# Side-chain swaps in a minibinder against MlaB

The target was MlaB, the anti-anti-sigma factor of an ABC phospholipid uptake system from Shewanellaceae: MASFNEHANQCNLSGRLSATEVKSLWSQRTQILSSDIQQLNLSRLEFADSAGVAFLLELLAIQRTLNPNFKLVAPAAQLEKLIALYDLEKFFESKGDA

The starting binder had 80 residues: SEIKEYFDILIEKVEEVEKNDDDDDDENVSDVIYNLLRFFISIVVNGDDNYVELKKIIAKLNPKLRRKFEKILKIFRETL

Folding the sequences together gives this model.
Amino acid sequence: MASFNEHANQCNLSGRLSATEVKSLWSQRTQILSSDIQQLNLSRLEFADSAGVAFLLELLAIQRTLNPNFKLVAPAAQLEKLIALYDLEKFFESKGDA
Amino acid sequence: SEIKEYFDILIEKVEEVEKNDDDDDDENVSDVIYNLLRFFISIVVNGDDNYVELKKIIAKLNPKLRRKFEKILKIFRETL
Repeated sequence: MASFNEHANQCNLSGRLSATEVKSLWSQRTQILSSDIQQLNLSRLEFADSAGVAFLLELLAIQRTLNPNFKLVAPAAQLEKLIALYDLEKFFESKGDA
Repeated sequence: SEIKEYFDILIEKVEEVEKNDDDDDDENVSDVIYNLLRFFISIVVNGDDNYVELKKIIAKLNPKLRRKFEKILKIFRETL
């Protein structure tokens, strides 16, 4: 199950984002994020498959029509492996340098 | 149809990359992969199995892009 939790101009996505979750969320994809959200934080997303990655890119495209500086940030290790496998690093912001 | 809309976007991007035969095209390849994944999800969510048209597109790609598409397709199908 995927959970979106908004606070100020950030949203935290947690849980799982697989084909199962994407199918249930697809019809509402333009309404998942409030129009003022500027970052979707992925550090608590425990699992994503290829459908999950595709859905995140769909949210990126949608939200950038509202907020051109919208960012997908802080993918966790499991998601980073898929991002690297598909050469999609340019669409995500890594966790901070620290 | 929704699938057709995503397919048309993918084709536009593929044709754009094929016309720009430039050595610095890795960012353009990422854009194609991005649209390929969006096309795949449009098929999955609509329950359509329209792989015939996709195979026709894949057959027309340059070898580098074709290999990436086939790798992505294999992984995507394994997660379904």

Let's look at the site. The target offered a mostly helical, nonpolar surface including Val22, Trp26, Ala54, Leu57, Tyr86 and Phe91, along with charged residues such as Glu58, Asp87 and Lys90. Every structure and binding outcome here was computed, and none was measured at the bench. Each step changed the reference, meaning the best design up to that point.

## p.Arg38Tyr

We begin in binder helix 2, where Arg38 formed a salt bridge with the target's Glu58. Tyrosine was expected to hurt binding badly. The complex could no longer be modelled reliably, perhaps because a neutral ring cannot replace that charge pairing.

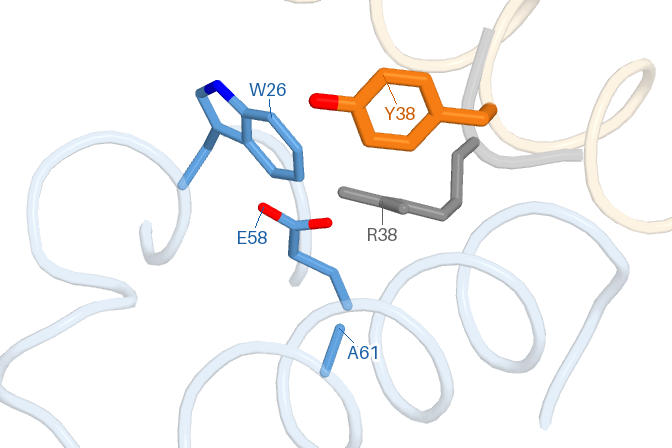
The p.Arg38Tyr swap, with the old side chain gray, the new one orange, and target Trp26, Glu58 and Ala61 blue. Only one of the repeated predictions is pictured each time, with dashes for its possible hydrogen bonds; the text counts only contacts that most of the models share.

## p.Tyr6Ala/p.Glu27Asp

Tyr6, in binder helix 1, lay against target Trp26 and hydrogen-bonded to Glu58, while binder Glu27 grazed target Lys90. This pair was expected to hurt. Asp27 gained a backbone hydrogen bond with Lys90, but Ala6 made no lasting contact, and binder Glu2 let go of Trp26. Losing the ring may have loosened helix 1.

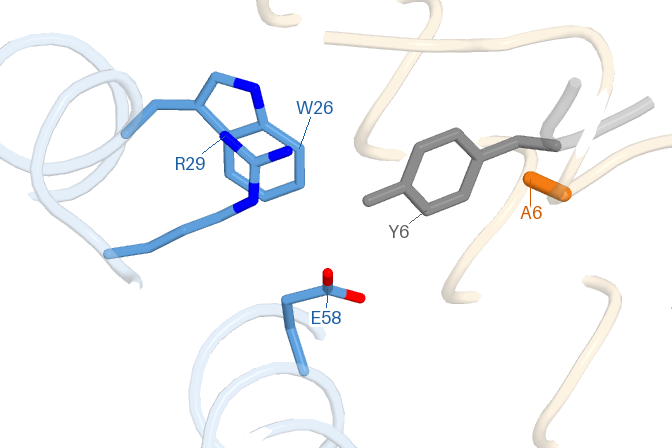
The p.Tyr6Ala swap beside target Trp26, Arg29 and Glu58.

## p.Asp31Thr/p.Val45Glu/p.Lys71Tyr

In helix 2, Asp31 paired with target Lys90, and Val45 rested on target Lys23 and Trp26. Lys71, in helix 4, touched target Leu85. The swaps were expected to hurt severely, and no dependable arrangement emerged. Either the lost salt bridge or a new charge beside Trp26 could have contributed.

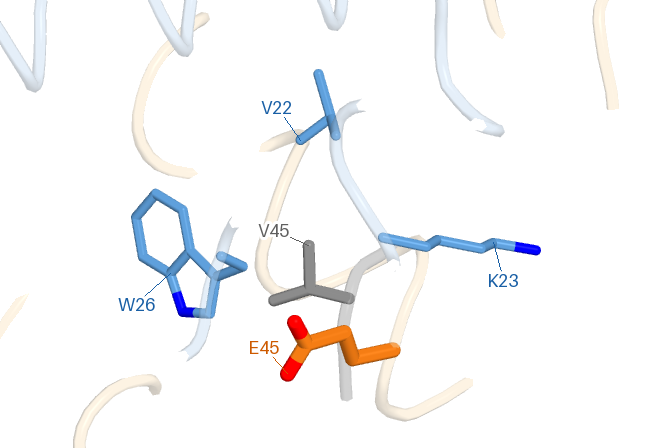
The p.Val45Glu swap near target Val22, Lys23 and Trp26.

## p.Tyr6Phe/p.Tyr34Gly/p.Ile75Val

Besides Tyr6, this step changed Tyr34, which covered target Leu57 and Phe91, and Ile75, which met target Leu85 and Tyr86. It was expected to hurt greatly, leaving the binder's placement uncertain. All three side chains shrank, and glycine also tends to destabilize helices, so the cause could not be singled out.

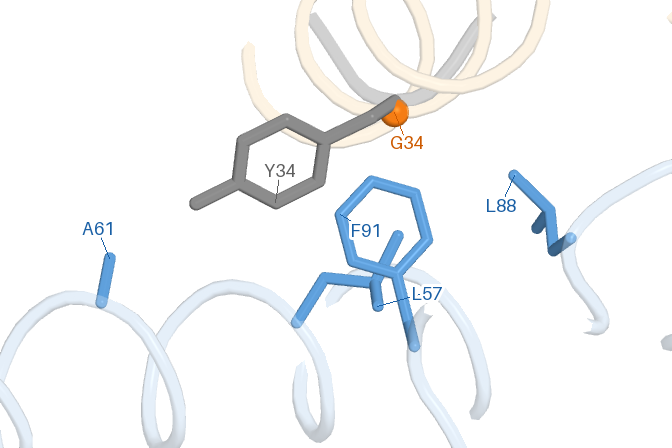
The p.Tyr34Gly swap with target Leu57, Ala61, Leu88 and Phe91.

## p.Ile41Trp

Now consider Ile41, in helix 2, nestled among the target's Val22, Trp26, Ala51 and Ala54. Tryptophan here was expected to hurt. It reached further, to target Ala19 and Lys23, but binder Glu2 and Tyr6 both lost Trp26. The bulky ring probably crowded the site, gaining contacts at its neighbors' expense.

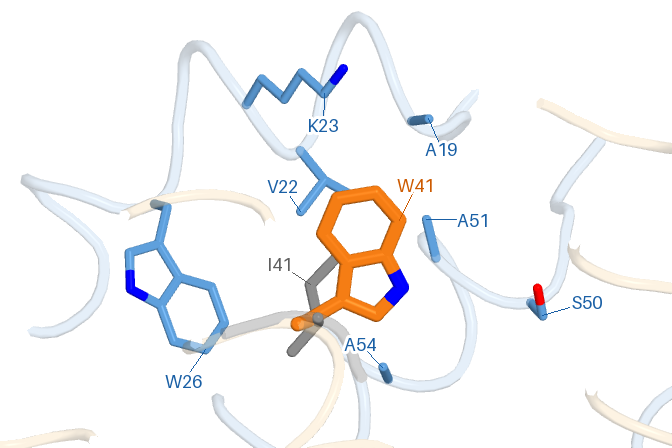
The p.Ile41Trp swap among target Ala19, Val22, Lys23, Trp26, Ala51 and Ala54.

## p.Tyr6Phe/p.Arg38Leu

Binder Tyr6 and Arg38 shared a partner, target Glu58, through a hydrogen bond and a salt bridge. Swapping both was expected to hurt heavily, and the model found no convincing fit. Neither replacement can hydrogen-bond through its side chain, which plausibly left that carboxylate unsatisfied.

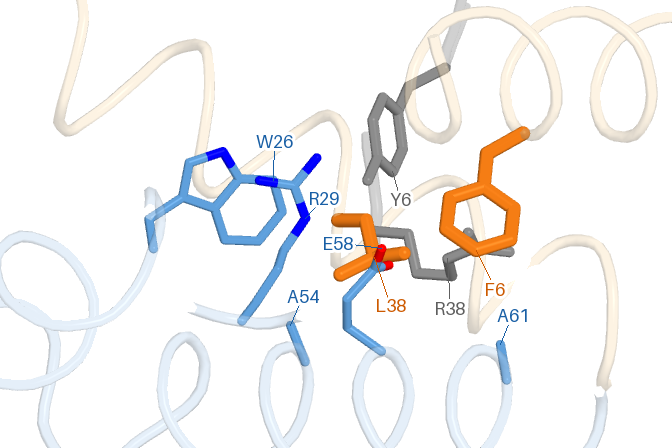
The p.Tyr6Phe/p.Arg38Leu variant laid onto the earlier design's pose, near target Trp26, Arg29 and Glu58.

## p.Glu2Asn/p.Ile41Gln/p.Thr79Ser

Glu2 engaged target Trp26 and Arg29, Ile41 filled its nonpolar pocket, and Thr79, in the binder's tail, touched target Asp49. Together the swaps were expected to hurt a great deal. Ser79 added a hydrogen bond to target Ser50, but Asn2 only brushed Arg29, and Gln41 lost target Ala51. A broken salt bridge and an amide in greasy surroundings were both plausible costs.

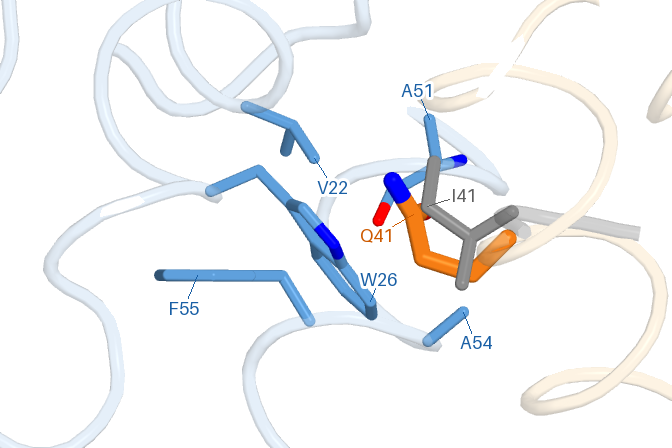
The p.Ile41Gln swap amid target Val22, Trp26, Ala51, Ala54 and Phe55.

## p.Glu27Leu/p.Val44Arg/p.Ile75Thr

Glu27 skimmed target Lys90, Val44 leaned on target Lys23, and Ile75 lay against target Leu85 and Tyr86. This combination was expected to hurt. Leu27 remained peripheral, Arg44 brought a positive charge close to Lys23, and Thr75 made only faint contact with target Ser50 and Tyr86. Repulsion and lost nonpolar contact may both have mattered.

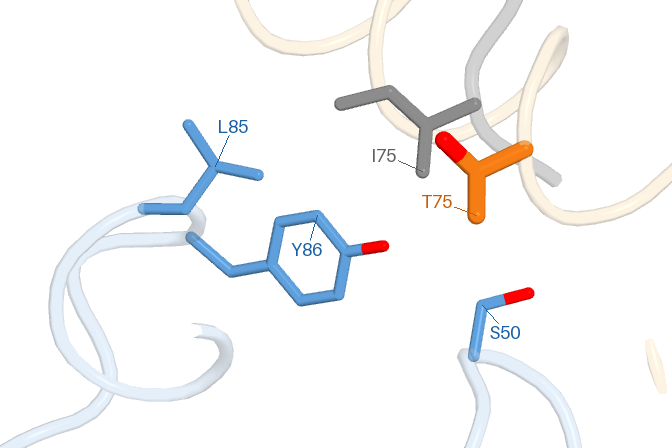
The p.Ile75Thr swap beside target Ser50, Leu85 and Tyr86.

## p.Thr79His

We return to the tail, where Thr79 rested against target Asp49. Histidine was expected to help, and this design became the reference. His79 met target Leu82 and formed backbone hydrogen bonds with Ser50, while binder Phe76 gained backbone hydrogen bonds with target Ser50 and Tyr86. The ring seemed to seat this end of the binder better, although binder Val44 lost target Lys23 and Phe76 lost target Ala51.

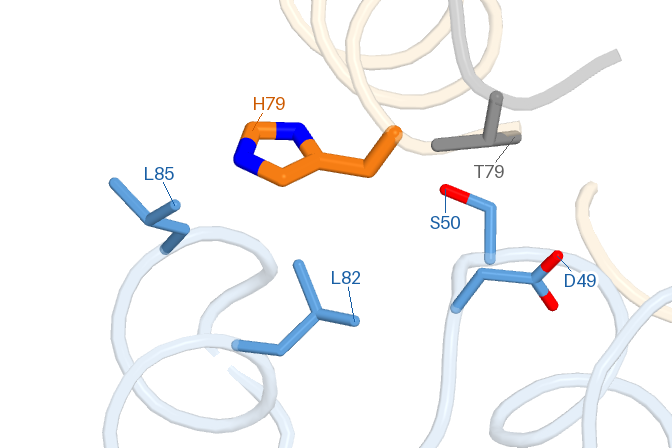
The p.Thr79His swap with target Asp49, Ser50, Leu82 and Leu85.

## p.Ile41Phe/p.Ile72Phe/p.Phe76Ala

Ile41 occupied the pocket by target Trp26. In helix 4, Ile72 touched target Tyr86, and Phe76 engaged target Ser50 and Tyr86. Redistributing the rings was expected to hurt substantially, and no trustworthy complex resulted. Crowding at position 41 would echo the tryptophan result, though either other swap might have been responsible.

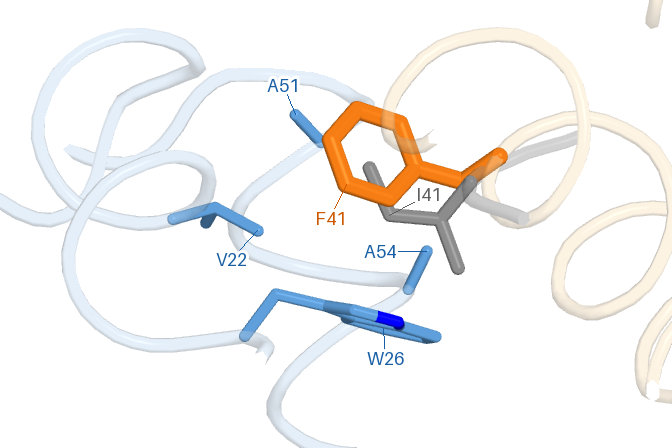
The p.Ile41Phe swap facing target Val22, Trp26, Ala51 and Ala54.

## p.Ile41Leu/p.Lys60Ser

Here Ile41, still in its pocket, changed alongside Lys60, a helix 3 residue with no persistent target contact. The pair was expected to help, and both swaps entered the reference. Leu41 kept isoleucine's partners and added target Phe55, although binder Val45 lost target Lys23. Ser60 stayed off the interface. Leucine's different branching may have fitted better without extra bulk, but it was not tested alone.

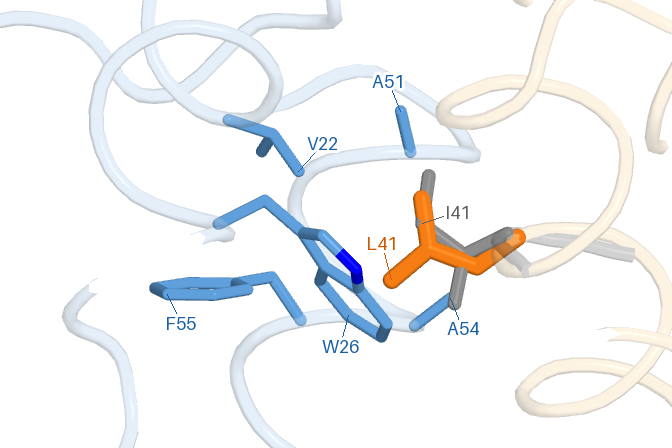
The p.Ile41Leu swap among target Val22, Trp26, Ala51, Ala54 and Phe55.

## p.Tyr6Trp/p.Glu27Asn/p.His79Gln

Tyr6 spanned target Trp26 and Glu58, Glu27 now had a backbone hydrogen bond with target Lys90, and His79 held target Ser50 and Leu82. These swaps were expected to hurt sharply. Asn27 kept its bond, but Trp6 found no stable partner, binder Glu2 lost Trp26, and Gln79 retained only Leu82. Both ends of the binder apparently loosened.

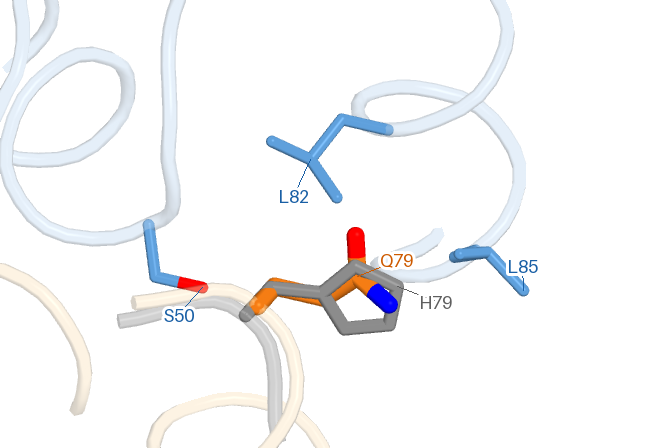
The p.His79Gln swap near target Ser50, Leu82 and Leu85.

## p.Leu61Val/p.Lys68Arg

Leu61, in a binder loop, had no regular target contact, while Lys68, in helix 4, formed a salt bridge with target Asp87. The two conservative swaps were expected to hurt considerably. Neither new residue held the target, and far away, binder Glu2 lost target Trp26 and Tyr6 lay less closely against target Glu58. The missing bridge may have contributed, but the contacts did not explain those distant losses.

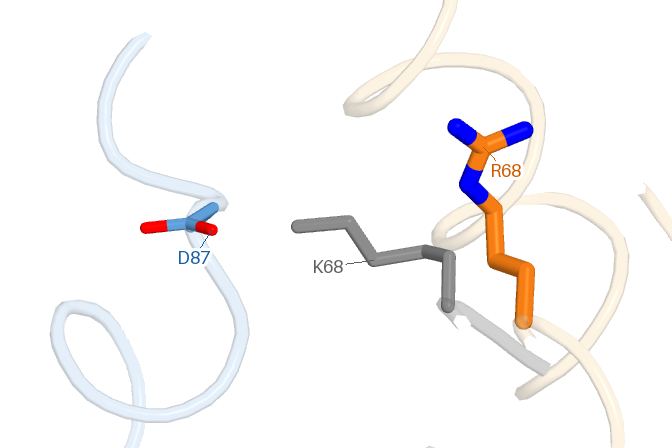
The p.Lys68Arg swap with target Asp87.

## p.Ser30Lys/p.Lys68Arg/p.Ile72Ala

Ser30, in helix 2, touched target Lys90 and hydrogen-bonded to the backbone of Asp87. Lys68 paired with that same aspartate, and Ile72 met target Tyr86. This trio was expected to help, and all three swaps were carried forward. Lys30 took over the Asp87 salt bridge, Arg68 only grazed the target, and Ala72 still touched Tyr86. Binder Glu27 gained a salt bridge with Lys90, Tyr34 a hydrogen bond to target Ala61's backbone, and Leu37 contact with target Leu88.

Notice that p.Lys68Arg had also appeared in the previous step. Giving Asp87 another partner may have made the difference, though no swap was isolated.

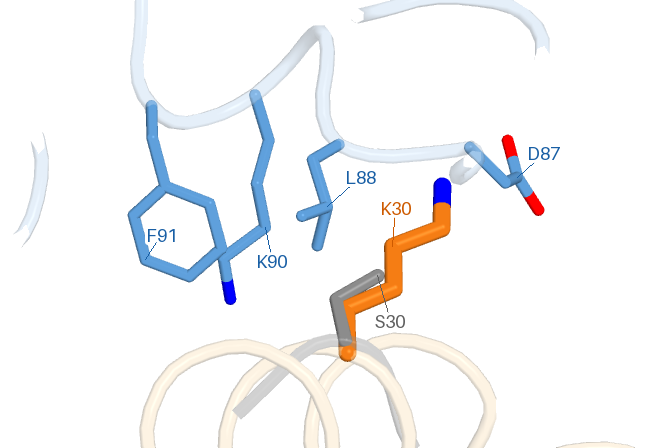
The p.Ser30Lys swap beside target Asp87, Leu88, Lys90 and Phe91.

## p.Glu27Asp/p.Tyr34Val/p.Glu53Pro

Glu27 paired with target Lys90. Tyr34 covered target Leu57 and Phe91 and hydrogen-bonded to the backbone of Leu57 and Ala61. Glu53, in helix 3, lay off the interface. A large penalty followed, with the swaps expected to hurt badly. Asp27 kept the salt bridge, but Val34 lacked the hydrogen bonds, and binder Leu37 lost target Leu57 and Leu88. Proline may also have disturbed helix 3.

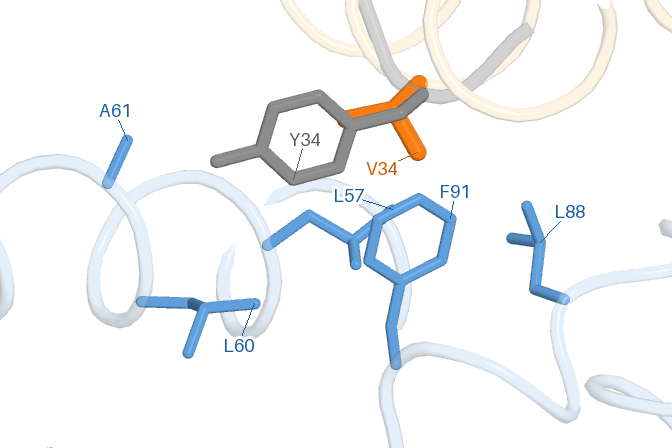
The p.Tyr34Val swap with target Leu57, Ala61, Leu88 and Phe91.

## p.Lys71Arg

By now, binder Lys71 made only glancing contact with target Leu85. Arginine was expected to make little difference, so the reference stayed. Arg71 hydrogen-bonded to Leu85's backbone, but such a bond at the rim may offer little over bonding to water.

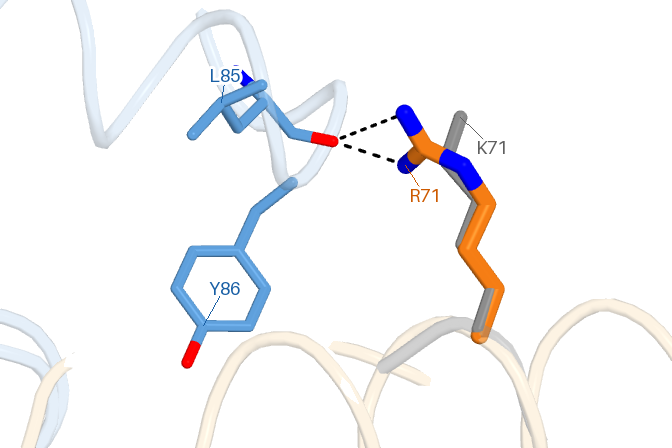
The p.Lys71Arg swap near target Leu85 and Tyr86.

## The design carrying p.Ser30Lys/p.Ile41Leu/p.Lys60Ser/p.Lys68Arg/p.Ile72Ala/p.Thr79His

The best design overall had a confidently modelled interface and was predicted to bind far better than the start: SEIKEYFDILIEKVEEVEKNDDDDDDENVKDVIYNLLRFFLSIVVNGDDNYVELKKIIASLNPKLRRRFEKALKIFREHL

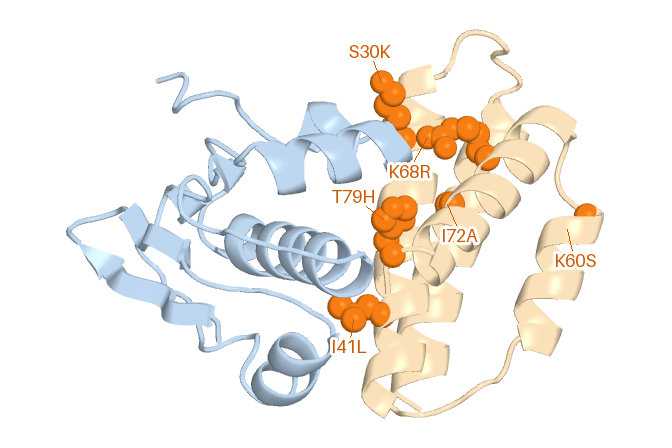
The whole final complex, with the target pale blue, the binder pale orange, and side chains that differ from the start as orange spheres.

So what did this target want? Along binder helix 2, the predictions favored medium-sized aliphatic side chains: Leu41 by target Val22, Trp26 and Phe55, and Leu37 by target Leu57 and Leu88. They favored tyrosines at binder positions 6 and 34, each offering a ring and a hydroxyl, and Ile75, Phe76 and His79 around target Ser50, Leu82, Leu85 and Tyr86.

They also favored complementary charges: binder Arg38 for target Glu58, Lys30 for Asp87, Glu27 and Asp31 for Lys90, and Glu2 for Arg29.

The things to avoid were bulky or polar residues at binder position 41, small ones at 34 and 75, a positive charge beside target Lys23, and leaving target Glu58 or Asp87 unpaired. Most of that evidence came from combined swaps, and only the predicted penalties for Tyr38 and Trp41 were seen in isolation.